The target was the signal transduction histidine kinase dimerisation/phosphoacceptor domain-containing protein from Mucilaginibacter.

Target sequence: MNNNTNLLIMEPRISIKKKHILTLERIGQLEIENALLNRLLQKQIDINQAKTTFLANVSHELRSPLTNIQLSASLIEHYYQRMNEEKIIGHLGKIKDAVSDFVVILNNYLLTEQSQKADEDQFTG

Starting minibinder sequence: MSEEEGSEEEREERREKLEKLARLFEELGDDVDELAEDFREMSKAKKEGDDVDPENVVERFREFLELLREINRILSELER

Co-folded model of the target and the binder:
Amino acid sequence: MNNNTNLLIMEPRISIKKKHILTLERIGQLEIENALLNRLLQKQIDINQAKTTFLANVSHELRSPLTNIQLSASLIEHYYQRMNEEKIIGHLGKIKDAVSDFVVILNNYLLTEQSQKADEDQFTG
Amino acid sequence: MSEEEGSEEEREERREKLEKLARLFEELGDDVDELAEDFREMSKAKKEGDDVDPENVVERFREFLELLREINRILSELER
Repeated sequence: MNNNTNLLIMEPRISIKKKHILTLERIGQLEIENALLNRLLQKQIDINQAKTTFLANVSHELRSPLTNIQLSASLIEHYYQRMNEEKIIGHLGKIKDAVSDFVVILNNYLLTEQSQKADEDQFTG
Repeated sequence: MSEEEGSEEEREERREKLEKLARLFEELGDDVDELAEDFREMSKAKKEGDDVDPENVVERFREFLELLREINRILSELER
């Protein structure tokens, strides 16, 4: 009676079924991993689009201070000979205030852009 | 494929425009300070009874206006 011989004969059939089951499990794992990678990719795309929309909106916010600068500058350009010093210095003060507002907004822009660059390096690296 | 390259190129272009804006505003701030001093000096000379030729101050102001036009152009490009 040779039970080891029977086990050896059945072992090739069991091995073939085990390899088939392992292959199916590997395919399932890859499908799960692919779904996770696609979700992560879509999340990153959404984050980047939100940052791009934010930058465009901040550019729009800069337009009001720029218009105020242009108005004050146009008044000085056309009427400075008829303005007294107090009025001229007042308009220059409004321009300087608007420039300071630009600097604040632009620094926020540049900080946001640096954060996007760091995220891109981490994502692509 | 080419759409991904276009998006990366667009982000680099926006970054370059932001950096240029930062430089232009720094220059604009310096020009405002200089213009304020020029108008103060012109006002002092006029108060002392001197006849003042404003042509130099007008030319500096024109240069300031050119900076504003460039800034406005770049902001408009960012809005697209």

Every structure and binding effect described here was predicted by computation, not measured.

## Variant 1

Predicted binding after R11H+S43K+N72Y+L78S was about unchanged. The starting design had no reliable binding pose to compare contacts with. In the variant, H11 and K43 on binder helix 1 met target K51 and E85, respectively, the former through a hydrogen bond. On helix 2, Y72 rested on target L66 and S78 grazed target S59. The starting sequence remained the working design.

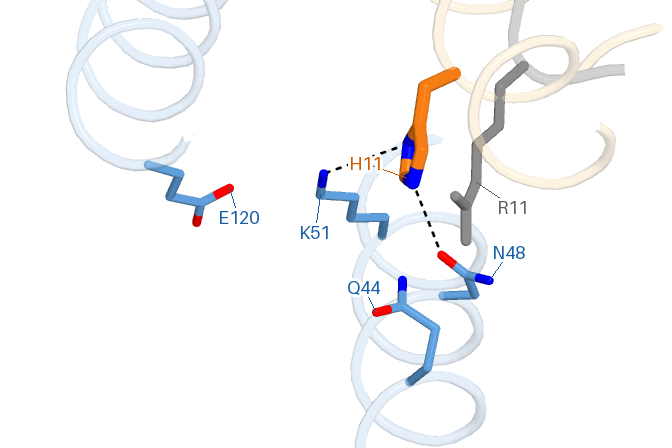
Binder edit R11H, with the old side chain in gray, the new one in orange, and target Q44, N48, K51 and E120 in blue. Here and below, any dashes link polar atoms that lie close in one sampled model; the text goes by what most predictions agree on, which may be fewer bonds.

## Variant 2

After F39Y+L75Y, the predicted affinity was higher, and a defined pose emerged. Y39 on helix 1 lay against target E85, I88, I89 and L92. Y75 on helix 2 hydrogen-bonded to the backbone of target S59 and packed against target L62, R63 and L66. Tyrosine's ring and hydroxyl plausibly suited these patches of mixed nonpolar and polar character, although neither edit was tested alone. Both entered the working design.

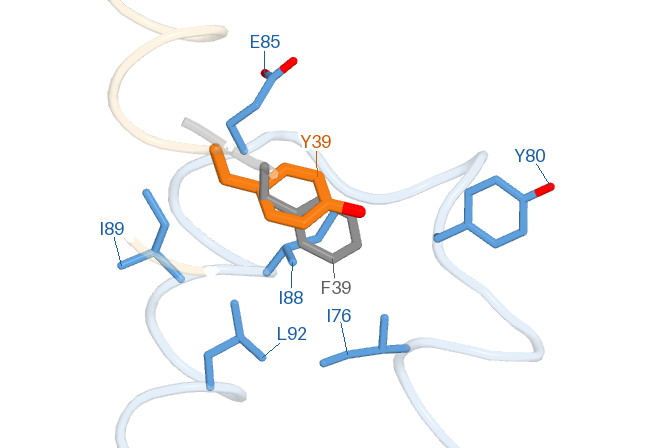
Binder edit F39Y with target E85, I88, I89 and L92.

## Variant 3

G29D+R40I made modelled binding weaker. On helix 1, G29 had only brushed target K96 and V99, whereas D29 formed a salt bridge with the lysine and packed against the valine. I40 touched target I89, as the arginine had. Binder K47 lost its salt bridge to target E86, but the mixed gains and losses did not clearly explain the decline. The edits were discarded.

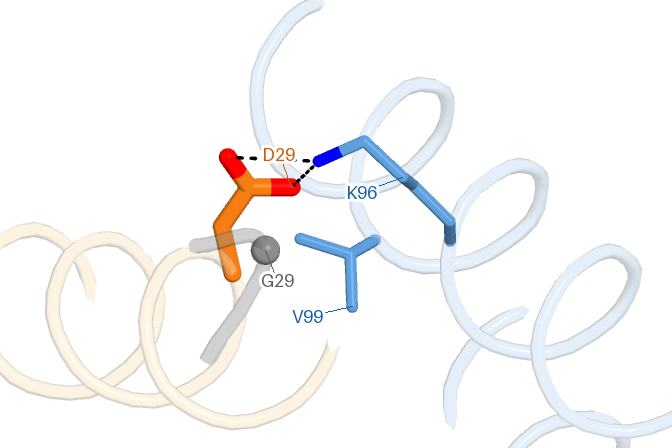
Binder edit G29D with target K96 and V99.

## Variant 4

With K46E+F64R in place, the target was predicted to be engaged far worse than by the working design. Binder K46 had formed a salt bridge with target E85, and binder F64 had packed against target A73 and I95; now no reliable pose remained. Repulsion between glutamates, a charge placed at a nonpolar site, or both could have been responsible. Neither edit was kept.

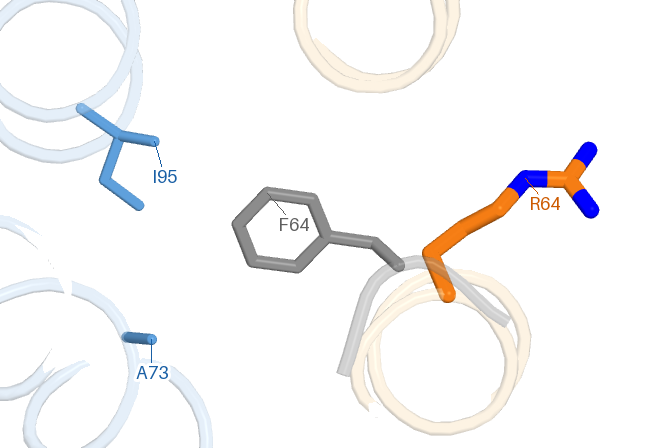
Binder edit F64R with target A73 and I95.

## Variant 5

The next pair, R14I+F64M, improved computed binding. On helix 1, R14 had skimmed target L55 and S59, while I14 settled against target K51 and L55, plausibly a better nonpolar fit. On helix 2, M64 kept only a faint contact with target I95. Binder R11 also gained a salt bridge to target E120, so the benefit may have been partly indirect. Both edits were carried forward.

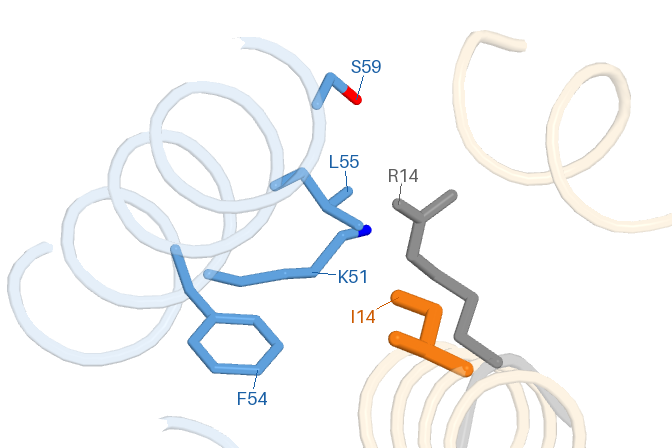
Binder edit R14I with target K51, F54, L55 and S59.

## Variant 6

Predicted binding after N72Q+Y75S was greatly reduced. On helix 2, Q72 preserved the hydrogen bond to target Q70. S75, however, lost the bond to the backbone of target S59 and scarcely reached target L62 and L66. Serine was probably too short to replace either the ring or its hydroxyl, making Y75S the likelier cause. The working design was retained.

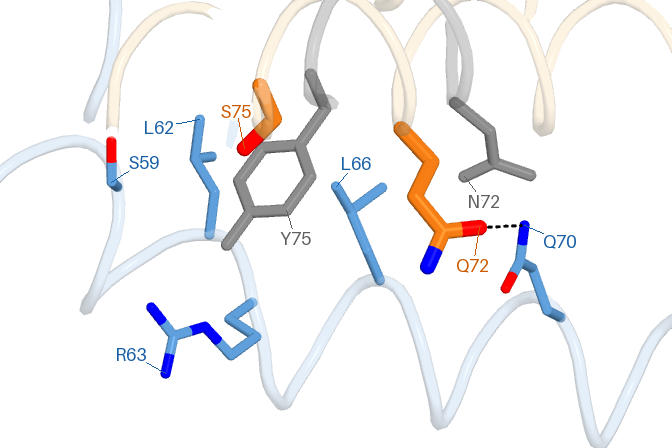
Binder edits Y75S+N72Q with target S59, L62, R63, L66 and Q70.

## Variant 7

After G6M+A22Q+A36I+F61R, the computed affinity was higher. On helix 1, M6 reached target K51 and F54, where glycine had made no lasting contact. Q22 exchanged alanine's contact with target L106 for packing against L110 and a hydrogen bond to N107, and I36 firmed up a marginal contact with target L92. On helix 2, R61 kept target I76 but traded A73 and E77 for Y80. Longer side chains on helix 1 may have filled gaps, though no edit could be credited alone. All four were adopted.

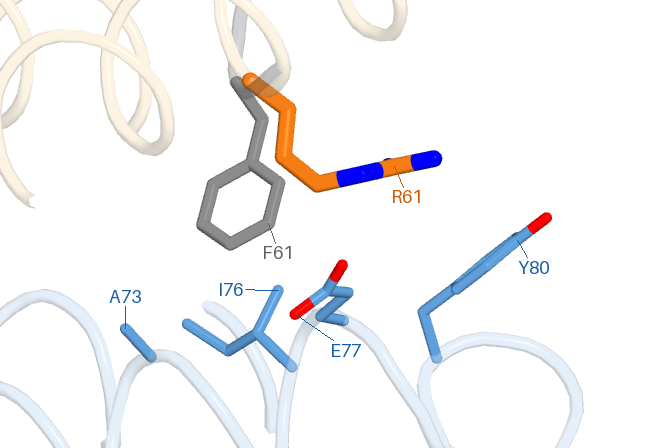
Binder edit F61R with target A73, I76, E77 and Y80.

## Variant 8

F25W+K46R made predicted binding much weaker. On helix 1, W25 added target L66 and L106 to phenylalanine's contacts with I69, V99 and F102, and R46 kept the salt bridge to target E85. Yet binder V32 and M64 both lost their packing against target I95, suggesting that the bulkier ring propped neighbouring surfaces apart. The edits were dropped.

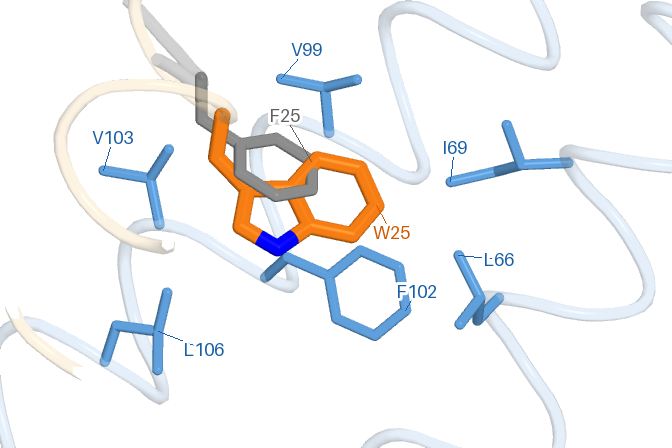
Binder edit F25W with target L66, I69, V99, F102 and L106.

## Variant 9

With Q22S+Y39Q in place, modelled engagement was worse than with the working design. Binder S22 lost glutamine's hydrogen bond to target N107 and its packing against L110. Binder Q39 gained a hydrogen bond to target Y80 but gave up the ring's contacts with E85 and L92, and binder K46 lost its salt bridge. The new polar contact apparently did not offset these losses, and neither edit was kept.

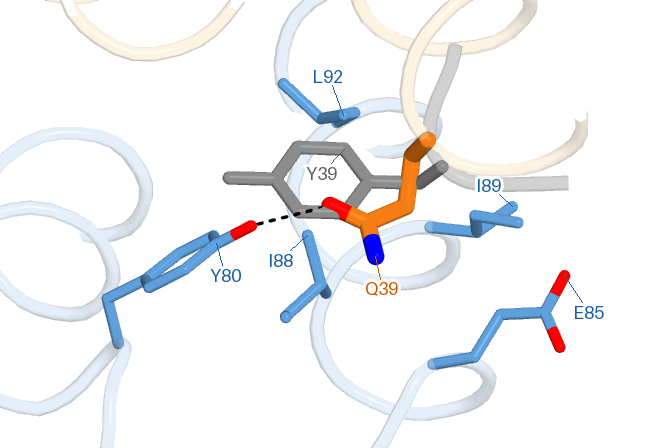
Binder edit Y39Q with target Y80, E85, I88, I89 and L92.

## Variant 10

The pair R61H+L78Q sharply worsened predicted binding. On helix 2, H61 still met target I76 but, unlike the longer arginine, missed Y80. L78 had lightly touched target L55, V58, S59 and L62, whereas Q78 grazed only L55. Shorter reach at position 61 and polarity beside a largely nonpolar patch at 78 may both have contributed. The working design stayed as it was.

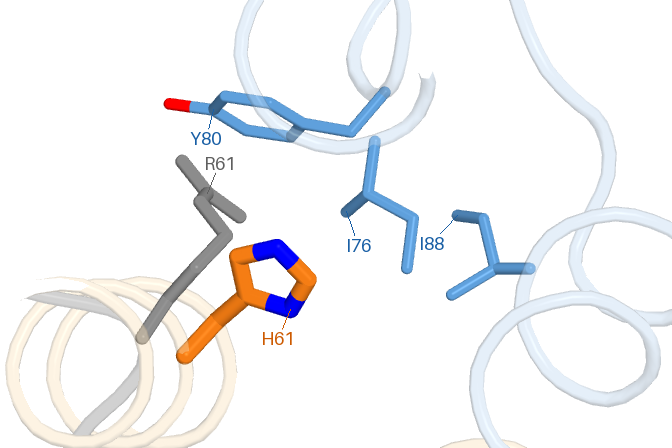
Binder edit R61H with target I76, Y80 and I88.

## Variant 11

Computed binding after D33N+Y75H was essentially unchanged. Binder N33 replaced a salt bridge to target K96 with a hydrogen bond. Binder H75 kept the bond to the backbone of target S59 and the packing against L62, R63 and L66, suggesting that another hydrogen-bonding ring could stand in for tyrosine. The edits were not adopted.

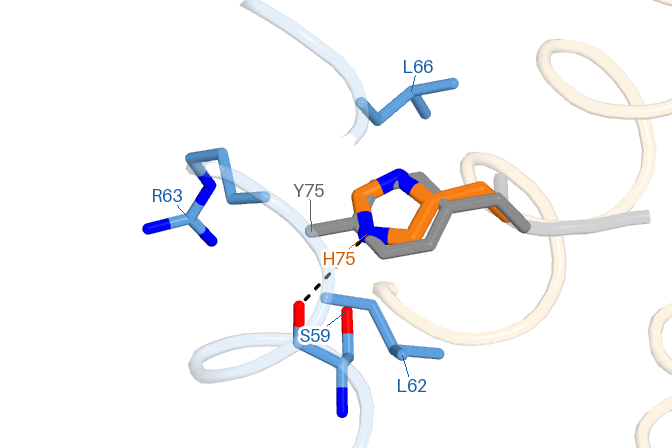
Binder edit Y75H with target S59, L62, R63 and L66.

## Variant 12

After M42R+L78D, the predicted affinity was far lower. Binder R42, like methionine, hardly touched target E85. Binder D78 pressed against target L55 in place of leucine's light contacts across that patch. Removing water from a carboxylate beside a hydrophobic residue is costly, which may explain a drop that the contacts alone did not. Both edits were rejected.

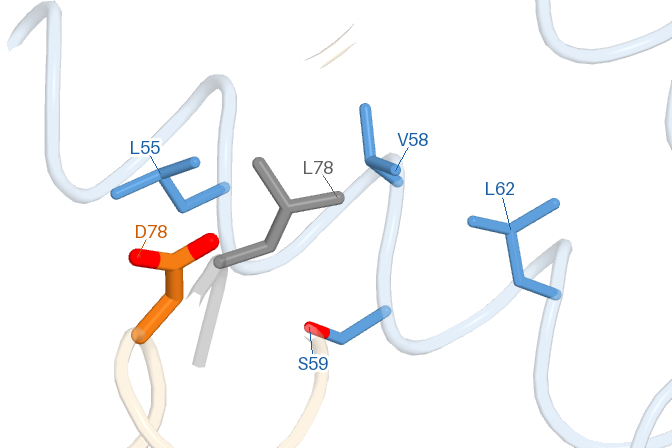
Binder edit L78D with target L55, V58, S59 and L62.

## Variant 13

E10Y+L21Y+L28I+M42R made modelled binding weaker. On helix 1, Y10 extended a contact with target K51 to I47 and A50, hydrogen-bonding to the backbone of A50 and K51. Y21 remained marginal, I28 loosened leucine's contact with target V99, and R42 packed against target E85. The pose shifted, and packing against target I76 and I95 was lost, perhaps outweighing the local gains. None of the edits was kept.

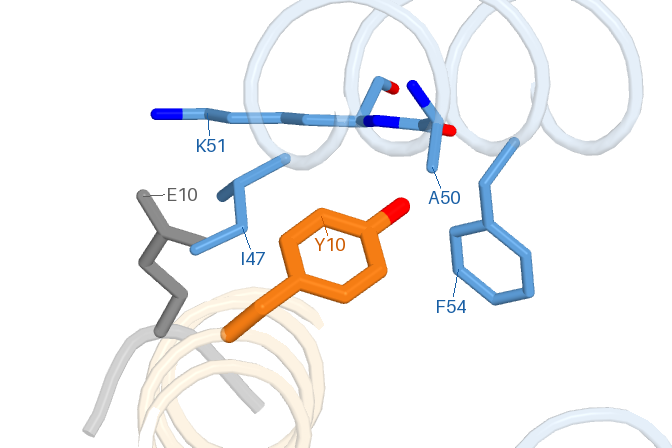
Binder edit E10Y with target I47, A50, K51 and F54.

## Variant 14

With R15V+F25G in place, the target was predicted to be engaged better than by the working design. On helix 1, V15 met target E113, as arginine had. G25 gave up the ring's packing against target I69, V99 and F102 and only skimmed V99, F102 and V103, while binder L18 gained target V58. The contacts did not readily explain the improvement, though less bulk may have let the helix settle. Both edits joined the working design.

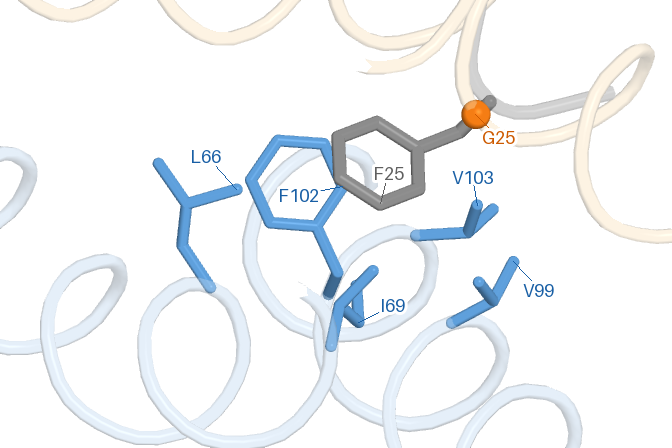
Binder edit F25G with target I69, V99, F102 and V103.

## Variant 15

The combination L35F+I36V+L65A+Y75L greatly worsened computed binding. On helix 1, F35 and V36 both kept target L92. On helix 2, A65 lost leucine's contacts with target A73 and E77, and L75 retained only target L62, with no hydrogen bond to the S59 backbone. The pose shifted, probably reflecting these helix 2 losses. The edits were discarded.

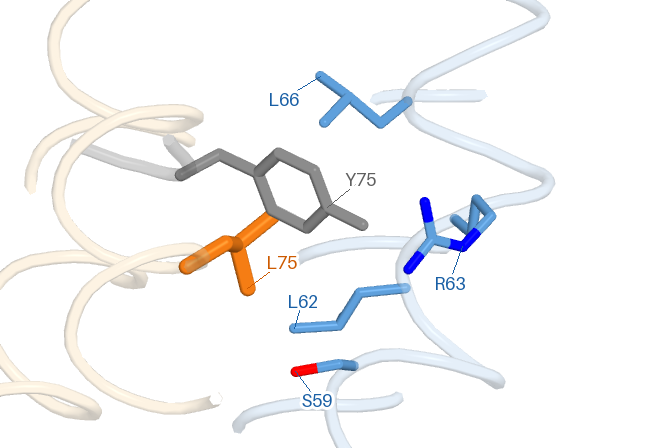
Binder edit Y75L with target S59, L62, R63 and L66.

## Variant 16

Predicted binding after E3M+S43G was about the same. Binder position 3 made no persistent target contact with either side chain, and G43 loosened serine's contact with target E85. Both helix 1 positions appeared to contribute little, and the working design was retained.

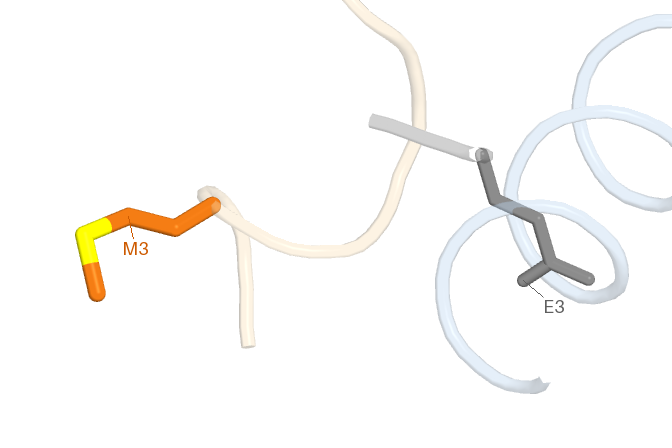
Binder edit E3M, with the old binder laid onto the new pose and no target residue near enough to draw.

## Final design

Variant 14 was the best overall, with far better predicted binding than the start and a confidently modelled interface. It carried G6M+R14I+R15V+A22Q+F25G+A36I+F39Y+F61R+F64M+L75Y.

Final sequence: MSEEEMSEEEREEIVEKLEKLQRLGEELGDDVDELIEDYREMSKAKKEGDDVDPENVVERRREMLELLREINRIYSELER

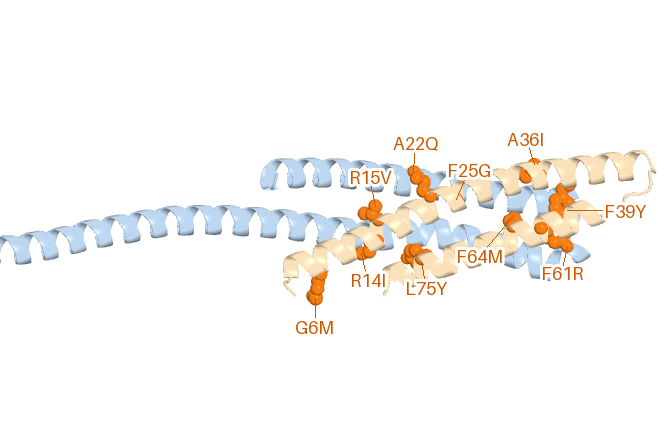
The final complex, with the target in pale blue, the binder in pale orange and side chains that differ from the start as orange spheres.

## What the target wants from a binder

The predictions favored two binder helices covering a long, largely hydrophobic face of the target's helices, with aromatic residues at widely separated sites. Binder position 39 suited tyrosine against target I88, I89 and L92. Position 75 suited tyrosine or histidine, able to cover target L62 and L66 while bonding to the S59 backbone. Binder I14, L18, L28, V32, L35, I36, M64, L65 and L68 supplied nonpolar packing. Polar binder residues had specific target partners: Q22 with N107, R61 with Y80, K46 with E85, D33 with K96, and R11 with E113 and E120.

The predictions also favored little bulk at binder position 25, even though a large ring touched more of the target. They disfavored serine or leucine at 75, glutamine at 39, histidine at 61, an acid at 46, arginine at 64, and aspartate or glutamine at 78. Because every variant combined edits, these preferences remained inferences. Added local contacts often accompanied weaker predicted binding when packing elsewhere, notably against target I95, was lost.